# Reshaping a minibinder for a YubB ferredoxin-like domain

The target is the YubB ferredoxin-like domain-containing protein.

Target sequence: MANWCSNVVWFEANETTLEKIRDMFLQMAEMEKETKCGQLPTFIKEDGDWFFDIRWEEEDVLYYESRWSPNTEVVQQIAEHFGVGFTMEYEETGCLVYGKATFTDGILMDTYLSGEDFQTYHYNEETDNYHFEGETYESDCEILEILLERKTALL

Starting binder sequence: QITRLEQKLVRLQIRLRRAYYLMDEIEENPDGEEYREELKELLKDIEKMFRKIMKELEEEEAQ

Modelled complex:
């Protein structure tokens, strides 16, 4: 079974450049449909860290799947190619992946939870809720948000 | 307050996209019991996230 990380990206670009990036990803999405293979922009030389299930929505939001982990370094290469920035959020909580990356003024800030962070809370199957720092939560979403905010504040 | 709600909406949308992916995998691999179980758990989480967002909006209106 393949393990998939879900990614969302907003590129920080002027309208003309954003249209070029969108057109590139739409062409990749069409090629993925035709070949059933993961995709990379032509200017990426290494093979791997492909884009799957590529969707461009709401004029400026890119969604896609990557295998196992976020392909943040490839997104950075794309941003460098077009001279733009981005904000990227990604997750696969079943495999303990949860994070956020920004690329602004040529600086990548990639903040993500470690295995130790995931060990700070636990799921109770009998009550169908999570326990974190003496409180209960119906979903892990709030816990993950709290943990990521704390990790960001340490930077 | 609205920034935190927007962040929850971003994560909600990521999970919704994951649900679409799982439905496609179930259709292509109907014997894949683990995809069905993952989808069920994911949909429960999505419902809980919606409930939390609604509750926060109601709390802000009361302020």

Every structure and binding effect described here is predicted by computation, not measured.

## The arginines of helix 1 and their surroundings

What happens when two binder arginines turn aromatic, in R11Y/R17W?

Prediction: By the score, the mutant is about level with the starting design, which remains the parent sequence, the one to beat. R11 forms salt bridges with target E89 and E91, and R17 with target E57. The mutant sits differently, with Y11 against target S69 and P70 and W17 lacking a steady partner, so the tie does not show that rings can do the arginines' job.

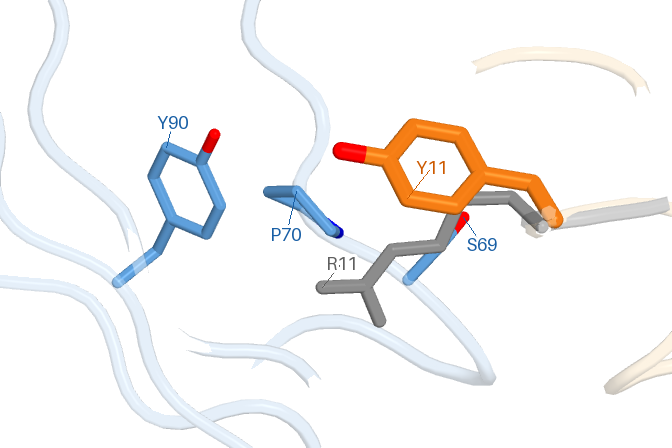
R11Y near target S69, P70 and Y90, with the old binder laid onto the new pose, the old side chain gray, the new orange and target residues blue. Throughout, dashed lines are the polar contacts of just the one model drawn; the description keeps to bonds found in a majority of the models.

How does R11A/I14Q/R18M fare?

Prediction: It is less likely to bind, by the model. In the parent sequence, I14 rests on target V8, and R18 pairs with target E65 and E92. The mutant cannot be placed reliably. Losing two positive charges beside an acidic surface may hurt, but no change is isolated.

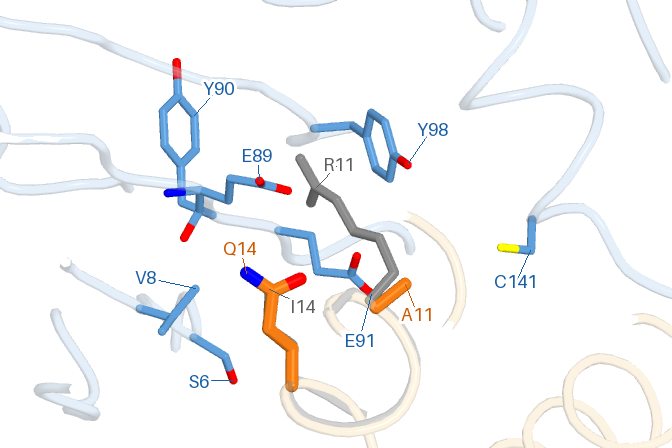
R11A and I14Q on the parent's pose, near target V8, E89 and E91.

What about R11K/Y21F/K48V, which keeps the charge at position 11?

Prediction: The mutant is inferior by the score. Binder R11 hydrogen-bonds to the target backbone at Y90 and G99, Y21 hydrogen-bonds to target W4, and K48 pairs with target D128. Any of these could suffer, but the new arrangement is uncertain.

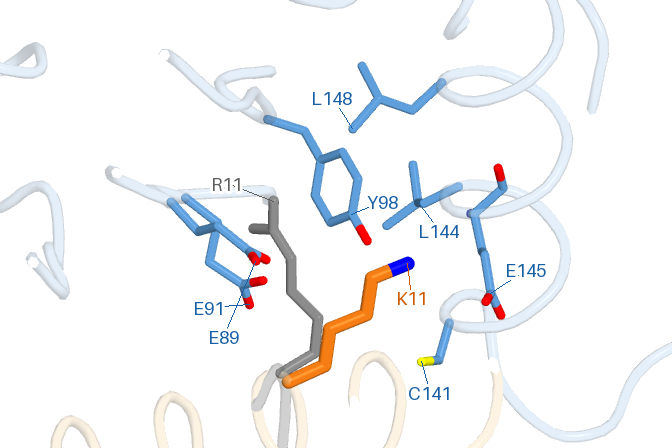
R11K on the parent's pose, near target E89, E91 and Y98.

Can an acid and a large ring replace neighbouring arginines, in R17E/R18W?

Prediction: Binding becomes less likely, by the model. Glutamate might ease R17's repulsion with target R55, yet neither new residue can reproduce the salt bridges to target E57, E65 and E92. With no dependable pose, that explanation remains an inference.

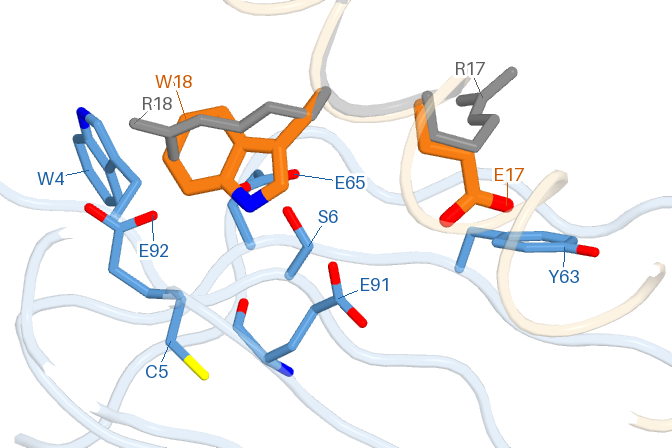
R17E and R18W on the parent's pose, near target W4, Y63, E65 and E92.

## Across both helices

What follows from Y21E/K48I?

Prediction: By the score, this pair is inferior. It removes the ring lying against target W4 and the charge facing target D128. Either loss could matter, and the mutant's own contacts are unresolved.

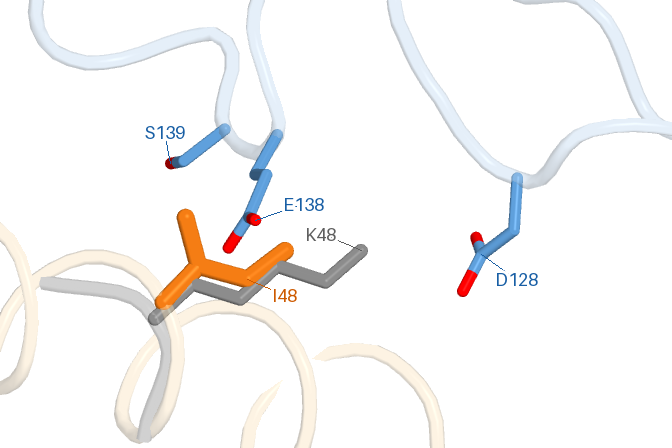
K48I on the parent's pose, near target D128, E138 and S139.

What does reversing a charge with E38K do?

Prediction: The mutant is about as likely to bind, by the model, and is not kept. E38 sits near the similarly negative target E92, but K38 lies against target M1 instead of forming a salt bridge. Elsewhere, binder R18 gains a hydrogen bond to target S6, while binder Q7 loses its bond to target E89.

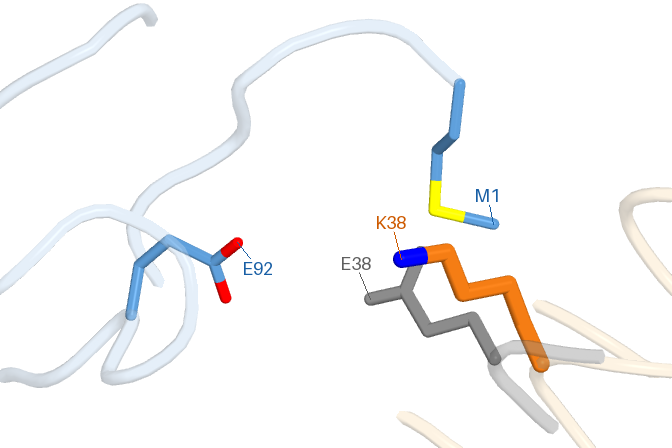
E38K with target M1 and E92.

Where does Q7H/R11K/K48I land?

Prediction: It is far inferior by the score. Binder Q7 and R11 both engage target E89, while K48 links helix 2 to target D128. No trustworthy pose emerges, but disturbing polar contacts on both helices may explain the drop.

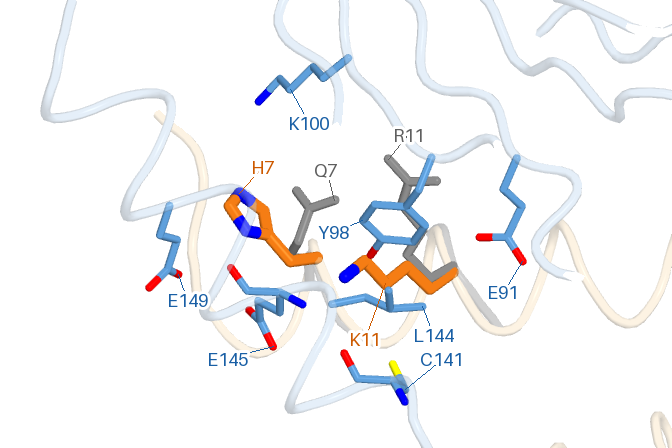
Q7H and R11K on the parent's pose, near target E91, Y98 and E145.

## Nonpolar contacts and the rim

Does E25L matter, at a position with no steady target partner?

Prediction: The mutant is far more likely to bind, by the model, and becomes the parent sequence. L25 only grazes target W4, but binder R18 now packs against that ring, I14 against target S6, and R15 against target E91. Leucine plausibly suits a tryptophan's surroundings better than glutamate does, although its light contact hardly explains so large a gain.

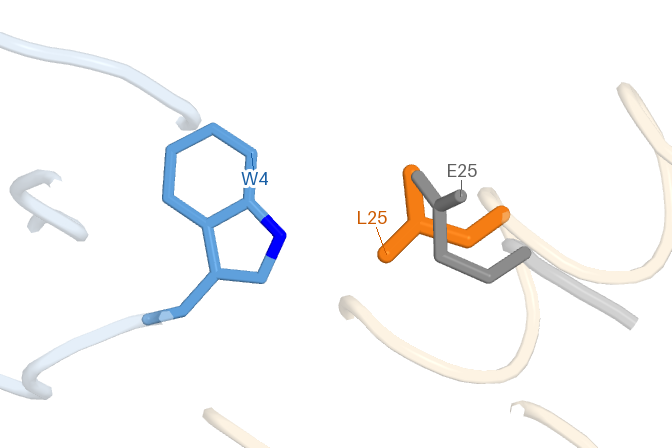
E25L beside target W4.

What comes of R4Y/V10I/M49Y?

Prediction: Against the new parent sequence, it is inferior by the score. R4's salt bridge to target E149 gives way to a glancing tyrosine contact. I10 and Y49 keep their predecessors' target partners, W10 and C141, so the added bulk finds nothing new. The responsible change is not isolated.

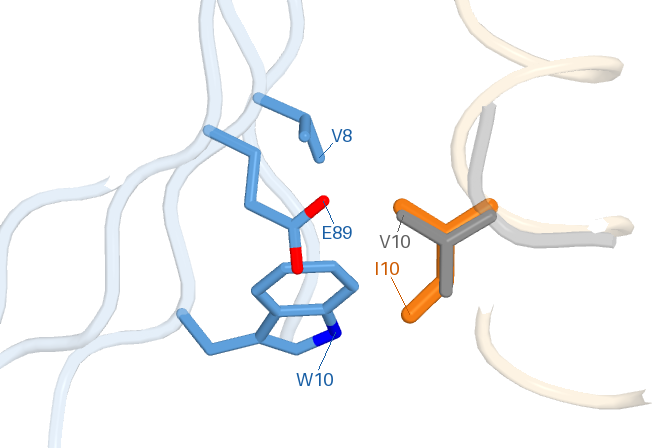
V10I among target V8, W10 and E89.

What if Y21F/K52A removes a hydroxyl and a charge?

Prediction: Superior by the score, this mutant becomes the parent sequence. Like Y21, F21 lies against target W4, D53 and E65, suggesting that the ring is enough. A52 gives up a salt bridge to target E142, which binder K8 takes over, and binder K48 settles against target S139. Neither change can be credited alone.

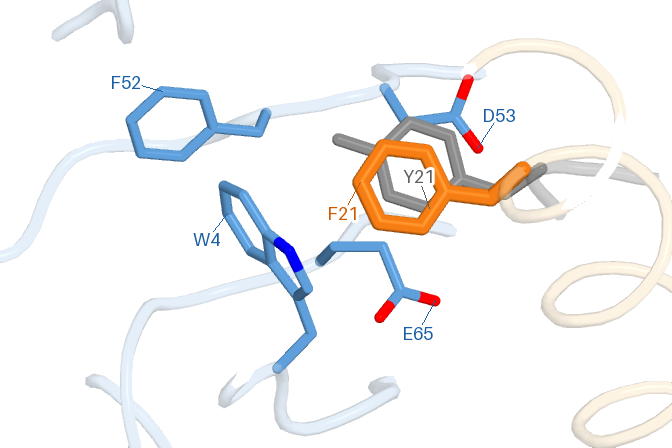
Y21F among target W4, F52, D53 and E65.

Does moving a side-chain branch, with L16I, make a difference?

Prediction: The likelihood of binding is essentially unchanged, by the model, and L16 stays. Neither residue touches the target consistently, which fits the result.

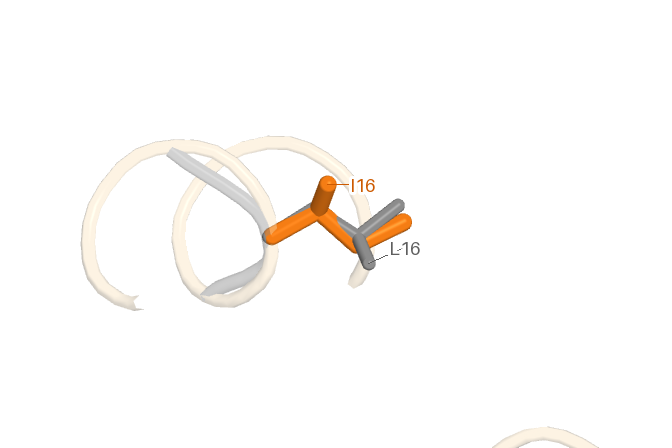
L16I, with no target residue close enough to draw.

## The centre of helix 1 and its flanks

With target acids nearby, how does I14R fare?

Prediction: It is far less likely to bind, by the model. I14 nestles among target S6, V8, E89 and E91. R14 keeps the V8 contact and forms a salt bridge with E89, but binder Q7 loses its hydrogen bond to that acid, and binder V10 leaves target W10. The long, charged side chain apparently unsettles its neighbours.

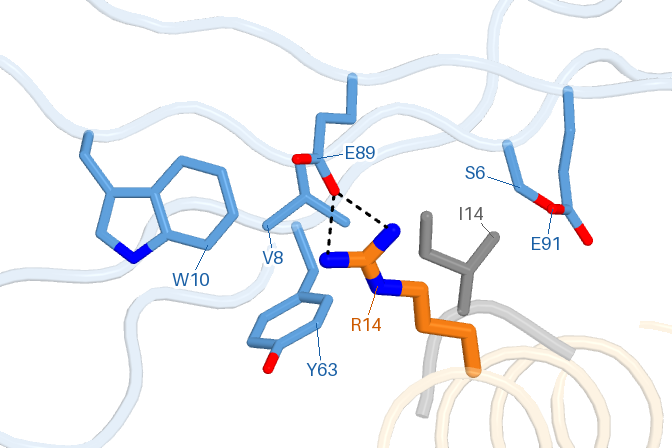
I14R among target S6, V8, W10, E89 and E91.

And one position along, what does R15H do?

Prediction: By the score, it is far inferior. R15 forms salt bridges with target E91 and D140, whereas the shorter, mostly neutral histidine merely brushes E91. Binder R11 picks up target D140 but loses its bonds to target E89 and the Y90 backbone, suggesting that the two arginines work together.

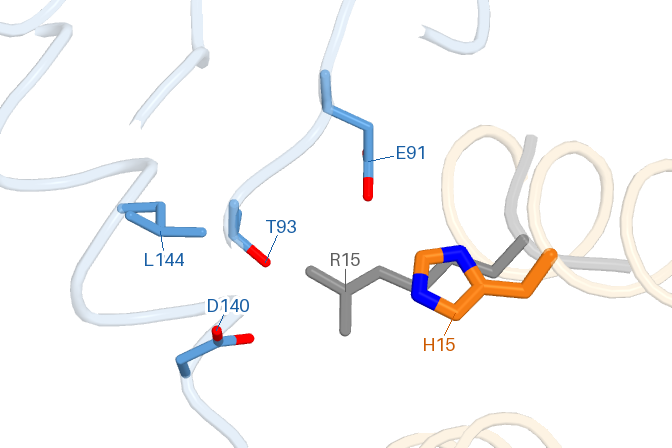
R15H near target E91, T93 and D140.

What is the combined effect of R4P/Y20D/D45S?

Prediction: Binding is more likely, by the model, and all three changes enter the parent sequence. Y20 only skims target R55, while D20 forms a salt bridge with it, replacing one from binder D24. Binder R17 also no longer crowds that positive charge. Position 4 has no steady contact before or after, and S45 drops a faint one with target Y130. D20 is the plausible contributor, though it is not tested alone.

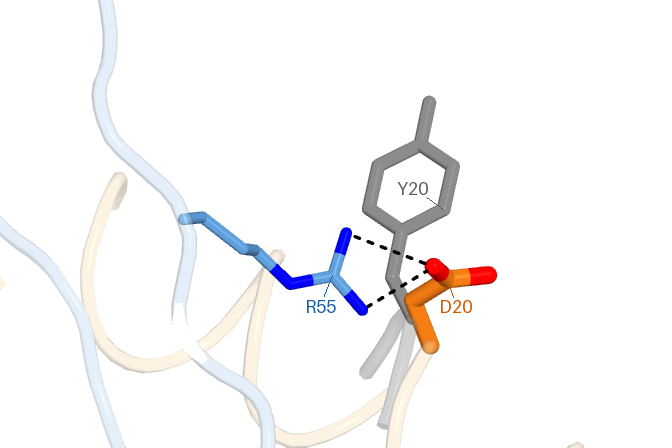
Y20D beside target R55.

How does I14R behave in this new parent sequence?

Prediction: The mutant is inferior by the score. R14 now forms salt bridges with target E89 and E91, but abandons isoleucine's contact with target V8. Binder Q7 and K8 lose contacts with target E145 and E142, respectively. Again, new charge pairs seem not to repay the rearrangement around them.

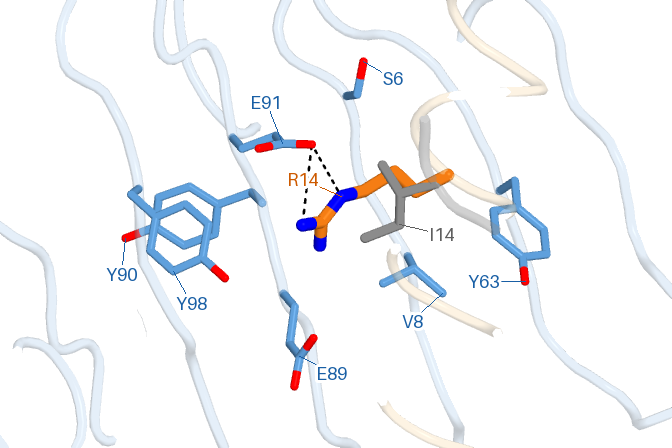
I14R among target S6, V8, Y63, E89 and E91.

What does R11K do on its own?

Prediction: It makes binding less likely, by the model, so R11 stays. K11 retains the salt bridges to target E89 and E145 and the contacts with target Y98. It loses target E91, C141 and the backbone hydrogen bonds at Y90 and G99. Arginine's broad guanidinium group probably reaches more partners than lysine's single amine can.

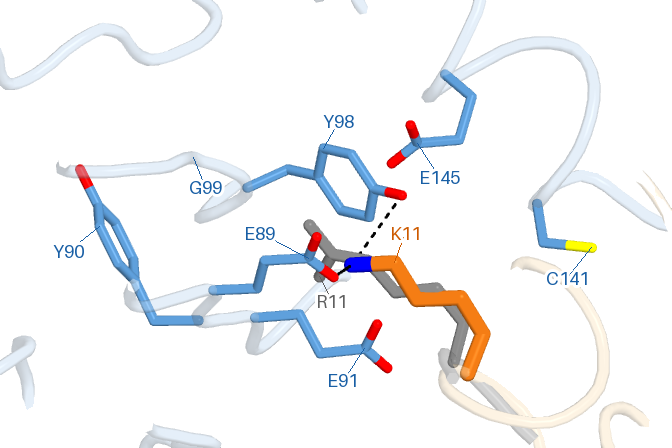
R11K among target E89, Y90, E91, Y98, G99 and E145.

## The interface as a whole

The best design carries R4P/Y20D/Y21F/E25L/D45S/K52A. It is far superior to the start by the score, and its interface is predicted with confidence.

Its sequence: QITPLEQKLVRLQIRLRRADFLMDLIEENPDGEEYREELKELLKSIEKMFRAIMKELEEEEAQ

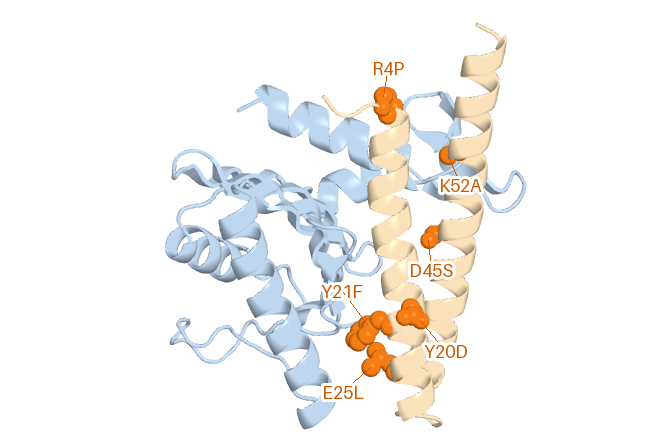
The final complex, with the target pale blue, the binder pale orange and side chains that differ from the start as orange spheres.

The predictions favor a helix that presents arginines to the target's acids. Binder R11 and R15 have the clearest support, from single changes. R18, paired with target E65 and E92, and K48 on helix 2, paired with target D128, also look worth keeping, though they are changed only in combinations.

Between these charges, the model prefers isoleucine at binder position 14, against target V8. Beside target W4, it favors leucine at 25 and accepts phenylalanine at 21. An acid at binder position 20 appears to suit target R55.

The predictions argue against lysine at 11, histidine at 15, glutamate at 25 and arginine at 14, where new salt bridges come at the expense of neighbouring contacts.